Client: The target is the bacterial protein Lmo1659: MITYYFNNKADDKGRHEVHERTCRYLPENKTEIGVFSSCQDAIRQAKLQHFQKEFDGCFWCSRSCHKG

The starting nanobody, numbered sequentially along its chain, is: QVQLVESGGGLVQPGGSLRLSCAASGFVGGIHYSTWVRQAPGKGPEWIATIQNSGLAYYADSTKGRFTISRDNAKNTLYLQMTSLKPEDTALYYCARLEYGDDPDGDKLYRGPGTQVTVSS

Here is the predicted structure of the unmutated complex.
């Protein structure tokens, strides 16, 4: 299990990227989601905490959740 | 038919306790994200607590240490034990359950009609 964050800045499609704590591309301007065993669980929790935001997985650290 | 029905709300004095229940029926499949959310009049929804299928629980800072989420899988029931209640806890409390899809965009969120909690002298 590892800490996940989301980028406070949305991408071009209005989605906030989700990263593991150890991600090379971890943004400086981020919000902690919590500790999870998968990016799927991290995104599920983030959607519950932030009903009006959309999320995407980082291509590098969260590939299985990445939509592009 | 999928149903979530909350109960246990009511009028309580500050410092009091309540236990909310959320009975679930009609769900197919096994893995669920179960959560409590509240909404005060004129405000947006506020996430309170989540319990994952693993049993791991997360709590909002506003209620941390006062509220406890739990579940009874045999009864398909989710609970919220509330203690040290304050007037600012007054809200409609509803449970929500995520039915997992292949990925989070495919999840379906179900919620009940809610149960009113009023904390007043």
């Amino acid at each position: 299990m590892i800490t996940y964050y989301f980028n406070n800045k949305a991408d071009d499609k209005g989605r906030h990227e989700v990263h593991e704590r150890t991600c090379r591309y971890l943004p400086e301007n981020k919000t902690e989601i919590g500790v999870f065993s998968s990016c799927q669980d991290a995104i599920r929790q983030a959607k519950l905490q932030h009903f009006q935001k959309e999320f995407d997985g980082c291509f590098w650290c969260s590939r299985s959740c990445h939509k592009g | 038919q999928v149903q979530l029905v909350e109960s246990g709300g009511g009028l309580v004095q500050p410092g009091g306790s309540l236990r909310l229940s959320c009975a679930a029926s009609g769900f197919v499949g096994g893995i669920h994200y179960s959560t409590w959310v509240r909404q005060a009049p004129g405000k947006g929804p506020e996430w309170i607590a989540t319990i994952q299928n693993s049993g791991l629980a997360y709590y909002a800072d506003s209620t941390k240490g006062r509220f406890t989420i739990s579940r009874d899988n045999a009864k398909n029931t989710l609970y919220l034990q509330m203690t040290s209640l304050k007037p600012e806890d007054t809200a409609l409390y509803y449970c929500a359950r995520l039915e997992y899809g292949d990925d989070p965009d495919g999840d379906k969120l179900y919620r009940g009609p809610g149960t009113q909690v009023t904390v007043s002298s």

Consultant: Every structure and binding outcome here is computed rather than measured.

Client: What happens with Leu56Phe and Asp107Lys in the nanobody?

Consultant: Predicted binding is weaker, so the starting design remains our template. Binder Leu56 only grazes the target, while Asp107 in CDR3 forms a salt bridge with target Arg44. Lysine would put like charges together, a plausible cause, but the edits come as a pair and the candidate has no reliable pose.

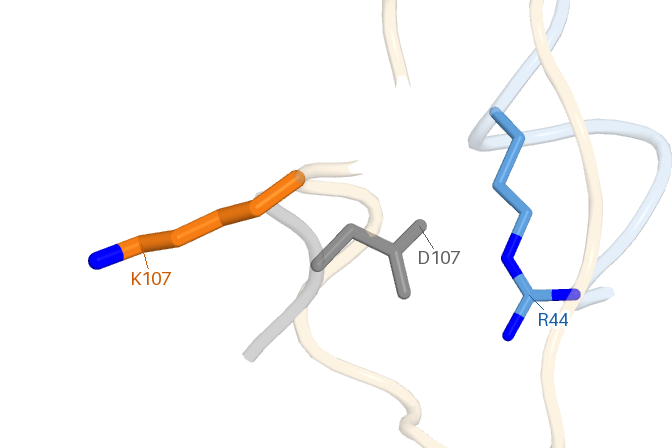
Asp107Lys beside target Arg44, with the old side chain gray, the new one orange and the target blue. These views use one predicted model apiece and draw its polar contacts as dashes; the text counts only contacts that most of the models share.

Client: And Gln52Val with Leu98Gln?

Consultant: That pair is expected to hurt and is dropped. In the template, Gln52 rests against target Phe36 and Leu98 against target Arg44. Shortening one and making the other polar might loosen that packing, though the new complex is too uncertain to show it.

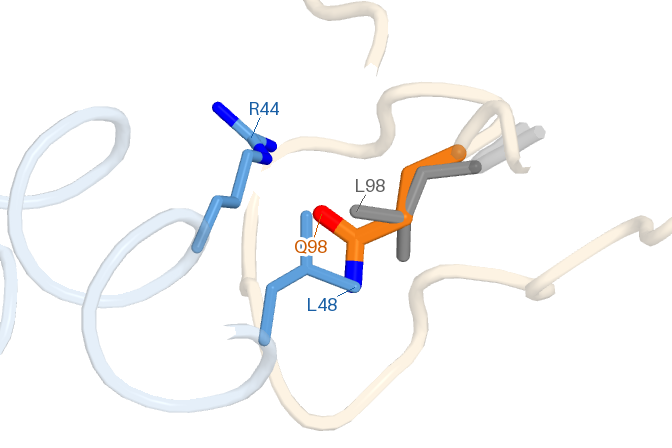
Leu98Gln with target Arg44 and Leu48.

Client: What about Tyr33Trp in CDR1?

Consultant: Predicted affinity increases, and this becomes the template. Tryptophan gives up tyrosine's hydrogen bond to the backbone of target Asp41 but still lies against helix residues Asp41, Arg44, Gln45 and Leu48. The broader ring probably covers them better. Elsewhere, binder Leu98 reaches target Lys47 and binder Arg111 meets target Phe51, while binder Gln52 slips away from target Phe36.

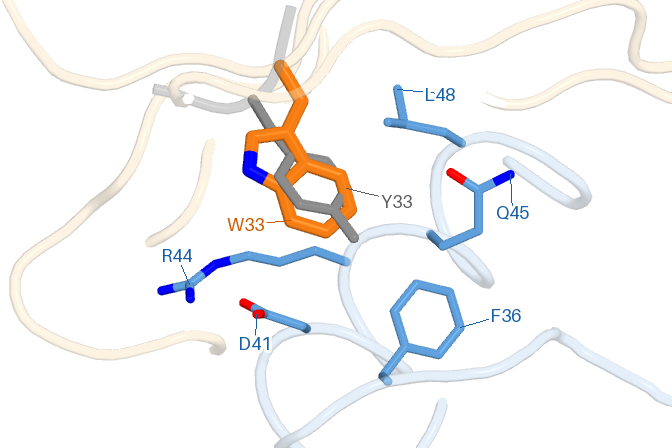
Tyr33Trp with target Asp41, Arg44, Gln45 and Leu48.

Client: How does Pro104Glu in CDR3 fare?

Consultant: It is predicted to be neutral, so proline stays. Its contact with target Gln40 is replaced by a faint one with target Lys67. Attraction between glutamate and lysine may offset the lost packing.

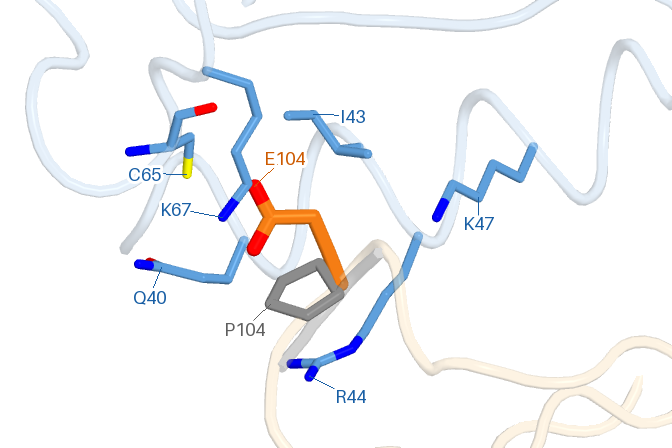
Pro104Glu with target Gln40, Ile43, Lys47 and Lys67.

Client: Suppose we combine Gln52Trp and Asp105Glu?

Consultant: They are predicted to destabilize the complex, and the template stands. Binder Gln52 hardly reaches target Phe36, whereas Asp105 makes a salt bridge with target Lys67. Tryptophan adds bulk and glutamate adds length, but this candidate cannot be placed with confidence, leaving the cause open.

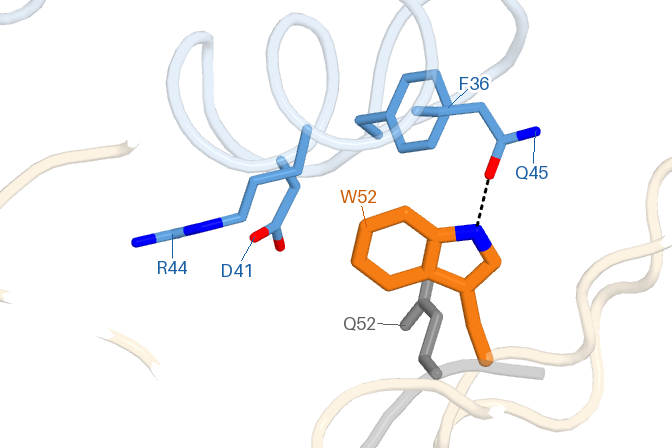
Gln52Trp with target Phe36, Asp41, Arg44 and Gln45.

Client: What do Tyr100Leu and Asp105His do?

Consultant: Predicted binding is much stronger, and both join the template. Leu100 loses tyrosine's hydrogen bond to target Arg44 but still leans on it. His105 gives up the salt bridge, sits against target Asp56 and Lys67, and hydrogen-bonds to the backbone of target Cys65. The backbone of binder Gly101 now bonds to Arg44, and binder Pro104 meets target Ile43, although Leu98 leaves target Lys47. The loop seems to fit better overall, but neither edit can take sole credit.

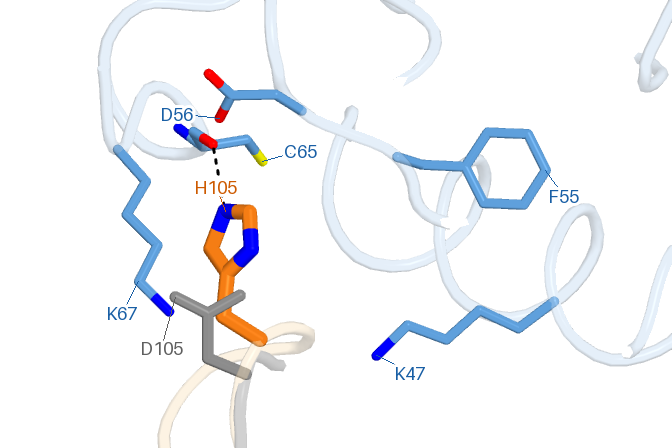
Asp105His with target Asp56, Cys65 and Lys67.

Client: And Tyr58Leu in CDR2?

Consultant: This edit is expected to help and is carried forward. Leucine keeps tyrosine's contact with target Phe36 and adds one with target Gln45. A compact, branched hydrophobic side chain may settle between them more easily than a flat ring.

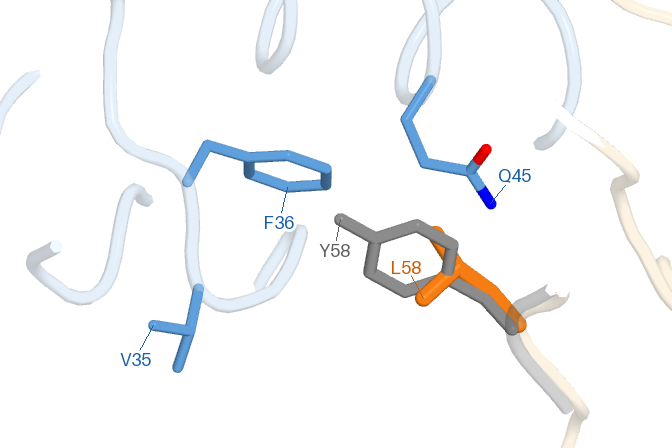
Tyr58Leu with target Val35, Phe36 and Gln45.

Client: What comes of Gly106Ser?

Consultant: Predicted affinity is about the same, and glycine stays. Neither residue makes a lasting contact with the target, which may be why the small addition is tolerated.

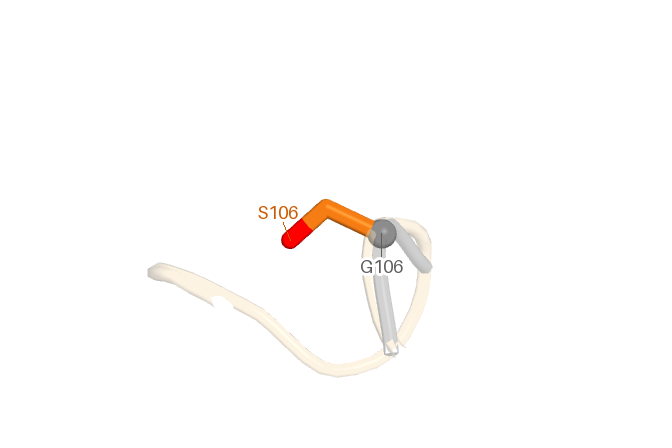
Gly106Ser, with no target residue near enough to draw.

Client: How about Leu100Thr with Asp107Trp?

Consultant: The pair is predicted to be strongly deleterious and is set aside. Thr100 still touches target Arg44. Trp107 spreads over target Gln40, Ile43 and Arg44 but cannot make aspartate's salt bridge. Binder Gly101 loses its bond to Arg44, and binder Pro104 its hold on Gln40 and Ile43. Tryptophan may be displacing the loop, though threonine could contribute too.

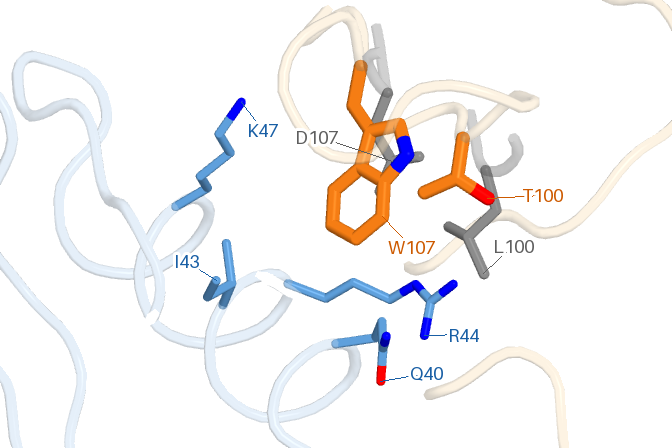
Leu100Thr and Asp107Trp with target Gln40, Ile43, Arg44 and Lys47.

Client: And His32Tyr with Leu58Tyr?

Consultant: Predicted affinity decreases, so neither is kept. Binder position 32 has no stable target contact either way. Restoring Tyr58 removes the contact with target Gln45, and binder His105 loses a hydrogen bond to target Asp56. Given the earlier single edit at 58, the reversal is the likelier cause.

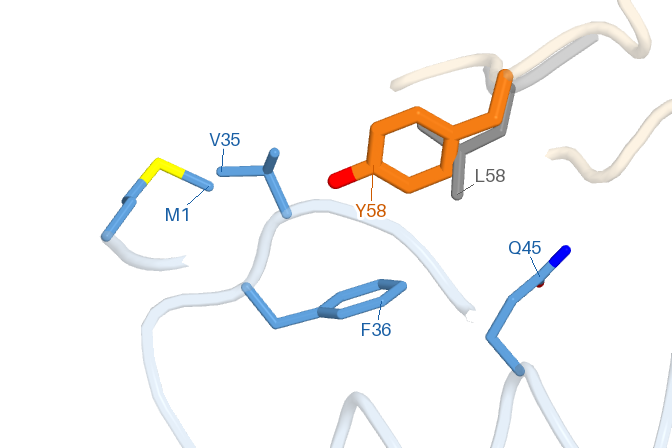
Leu58Tyr with target Val35, Phe36 and Gln45.

Client: What does Leu98Gln do alone?

Consultant: It is expected to hurt badly, so leucine stays. Glutamine touches the same target residues, Arg44 and Leu48, but a polar amide probably suits leucine and the carbon stem of arginine poorly. Farther along CDR3, His105 exchanges its contacts with target Asp56 for a hydrogen bond to the backbone of target Phe55.

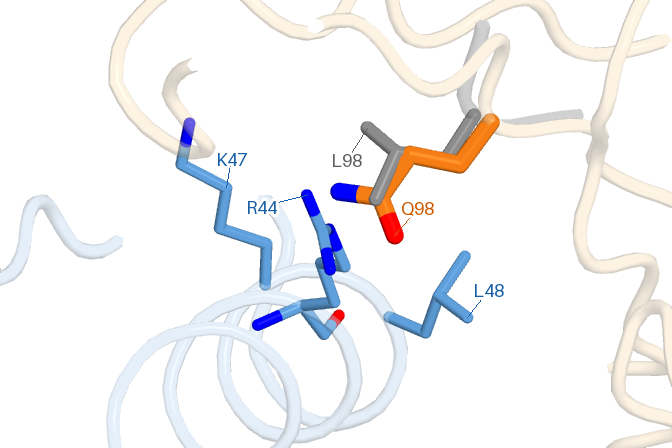
Leu98Gln with target Arg44, Lys47 and Leu48.

Client: What about Pro104Gln?

Consultant: Predicted binding is weaker, and the template keeps proline. Its ring lies against target Gln40 and Ile43, and its backbone bonds to target Lys47. Glutamine holds no steady contact, while binder Gly101 and His105 lose their bonds to target Arg44 and Asp56. Proline may brace this version of the loop; the neutral glutamate edit carries a charge and precedes the changes at 100 and 105.

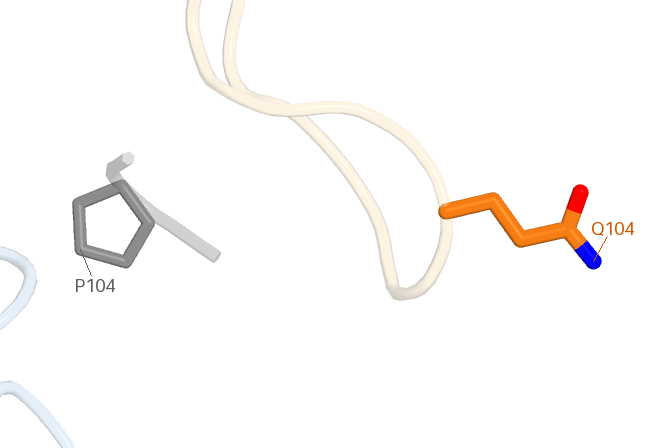
Pro104Gln, with the old binder laid onto the new pose and no target residue near enough to draw.

Client: And Asp102Asn?

Consultant: The edit is predicted to be neutral and is not adopted. Both side chains merely brush target Arg44, so this charge appears dispensable.

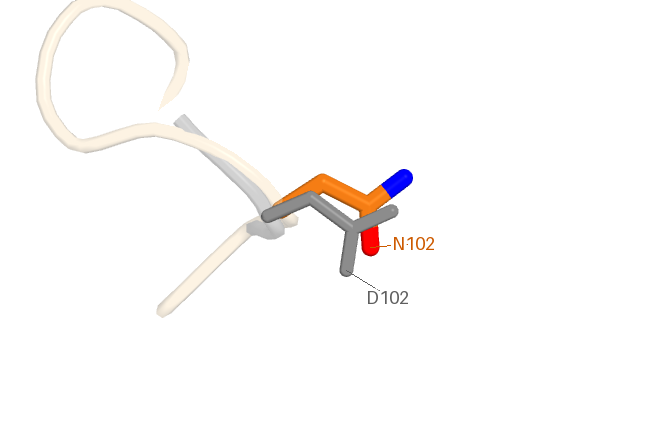
Asp102Asn, with no target residue within drawing range.

Client: How do Leu98Asp and Gly101Asn fare?

Consultant: They are predicted to destabilize the complex greatly, leaving the template unchanged. Asn101 retains the backbone bond to target Arg44, but Asp98 loses target Leu48 and scarcely reaches Arg44, despite their opposite charges. Binder Ala96 and Arg111 also leave target Phe51. Lost hydrophobic packing at 98 would agree with the glutamine result, although Asn101 may share the blame.

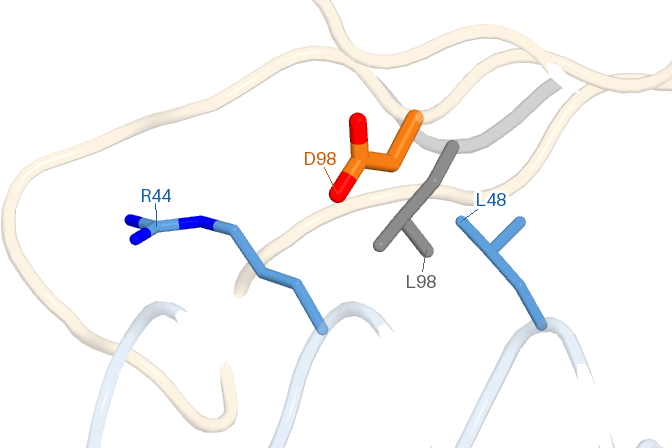
Leu98Asp with target Arg44 and Leu48.

Client: What happens with Ala96Val, at the base of CDR3?

Consultant: Predicted affinity decreases, so alanine remains. Alanine touches target Phe51, whereas valine contacts target Leu48 instead. Binder Pro45 gains contact with Phe51, and binder Thr50 with target Gln45. These contacts do not readily explain the decline.

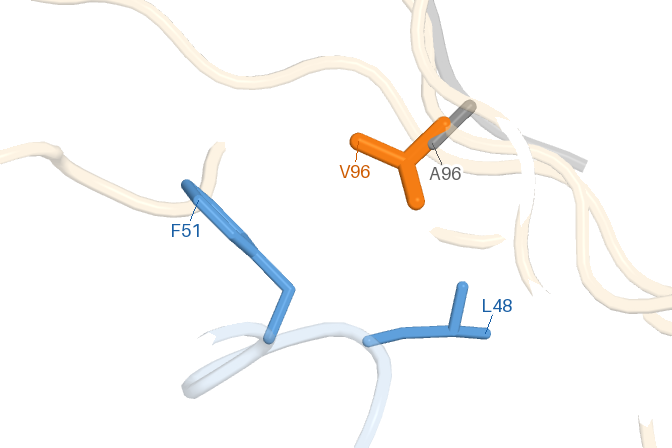
Ala96Val with target Leu48 and Phe51.

Client: And Thr50His with Asp103Gln?

Consultant: Predicted binding is far weaker, and both are discarded. His50 preserves threonine's hydrogen bond to target Gln45, and position 103 only skims the target before and after. However, binder Leu58, Ala96 and Leu98 lose contact with target Gln45, Phe51 and Leu48, respectively. The larger histidine might wedge the surfaces apart, but no candidate isolates it.

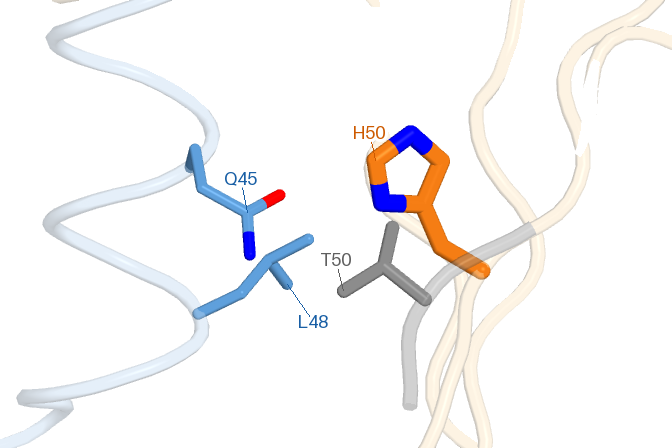
Thr50His with target Gln45 and Leu48.

Client: Which design comes out best overall?

Consultant: The one carrying Tyr33Trp, Tyr58Leu, Tyr100Leu and Asp105His. Its predicted binding is much stronger than the starting design's, and its interface is modelled with confidence: QVQLVESGGGLVQPGGSLRLSCAASGFVGGIHWSTWVRQAPGKGPEWIATIQNSGLALYADSTKGRFTISRDNAKNTLYLQMTSLKPEDTALYYCARLELGDDPHGDKLYRGPGTQVTVSS

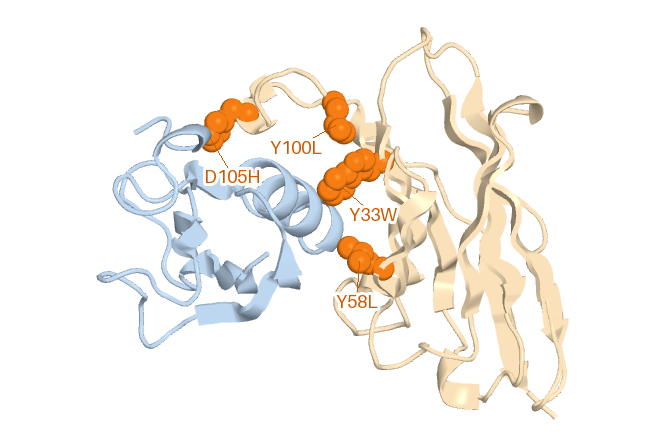
The final complex, with the target pale blue, the binder pale orange and the changed side chains as orange spheres.

Client: So what does this target want from a binder?

Consultant: The predictions favor hydrophobic cover along the target helix bearing Arg44, Gln45 and Leu48: a broad aromatic ring at binder position 33, leucine at 98, and leucine at 58 spanning target Phe36 and Gln45. Binder Val37, Tyr94, Ala96, Leu109 and Arg111 surround target Phe51.

They also favor a CDR3 that holds target Arg44 through Leu100 packing, the Gly101 backbone and the Asp107 salt bridge, with Pro104 against the helix and His105 bonding to target Asp56 and Cys65. Support for positions 100, 105 and 107 comes only from paired edits.

Above all, the predictions argue against polar residues at binder position 98. They also discourage valine at 96, glutamine at 104 and, less certainly, added bulk at 50 or loss of the acid at 107. Modest edits at 102 and 106 are expected to change little.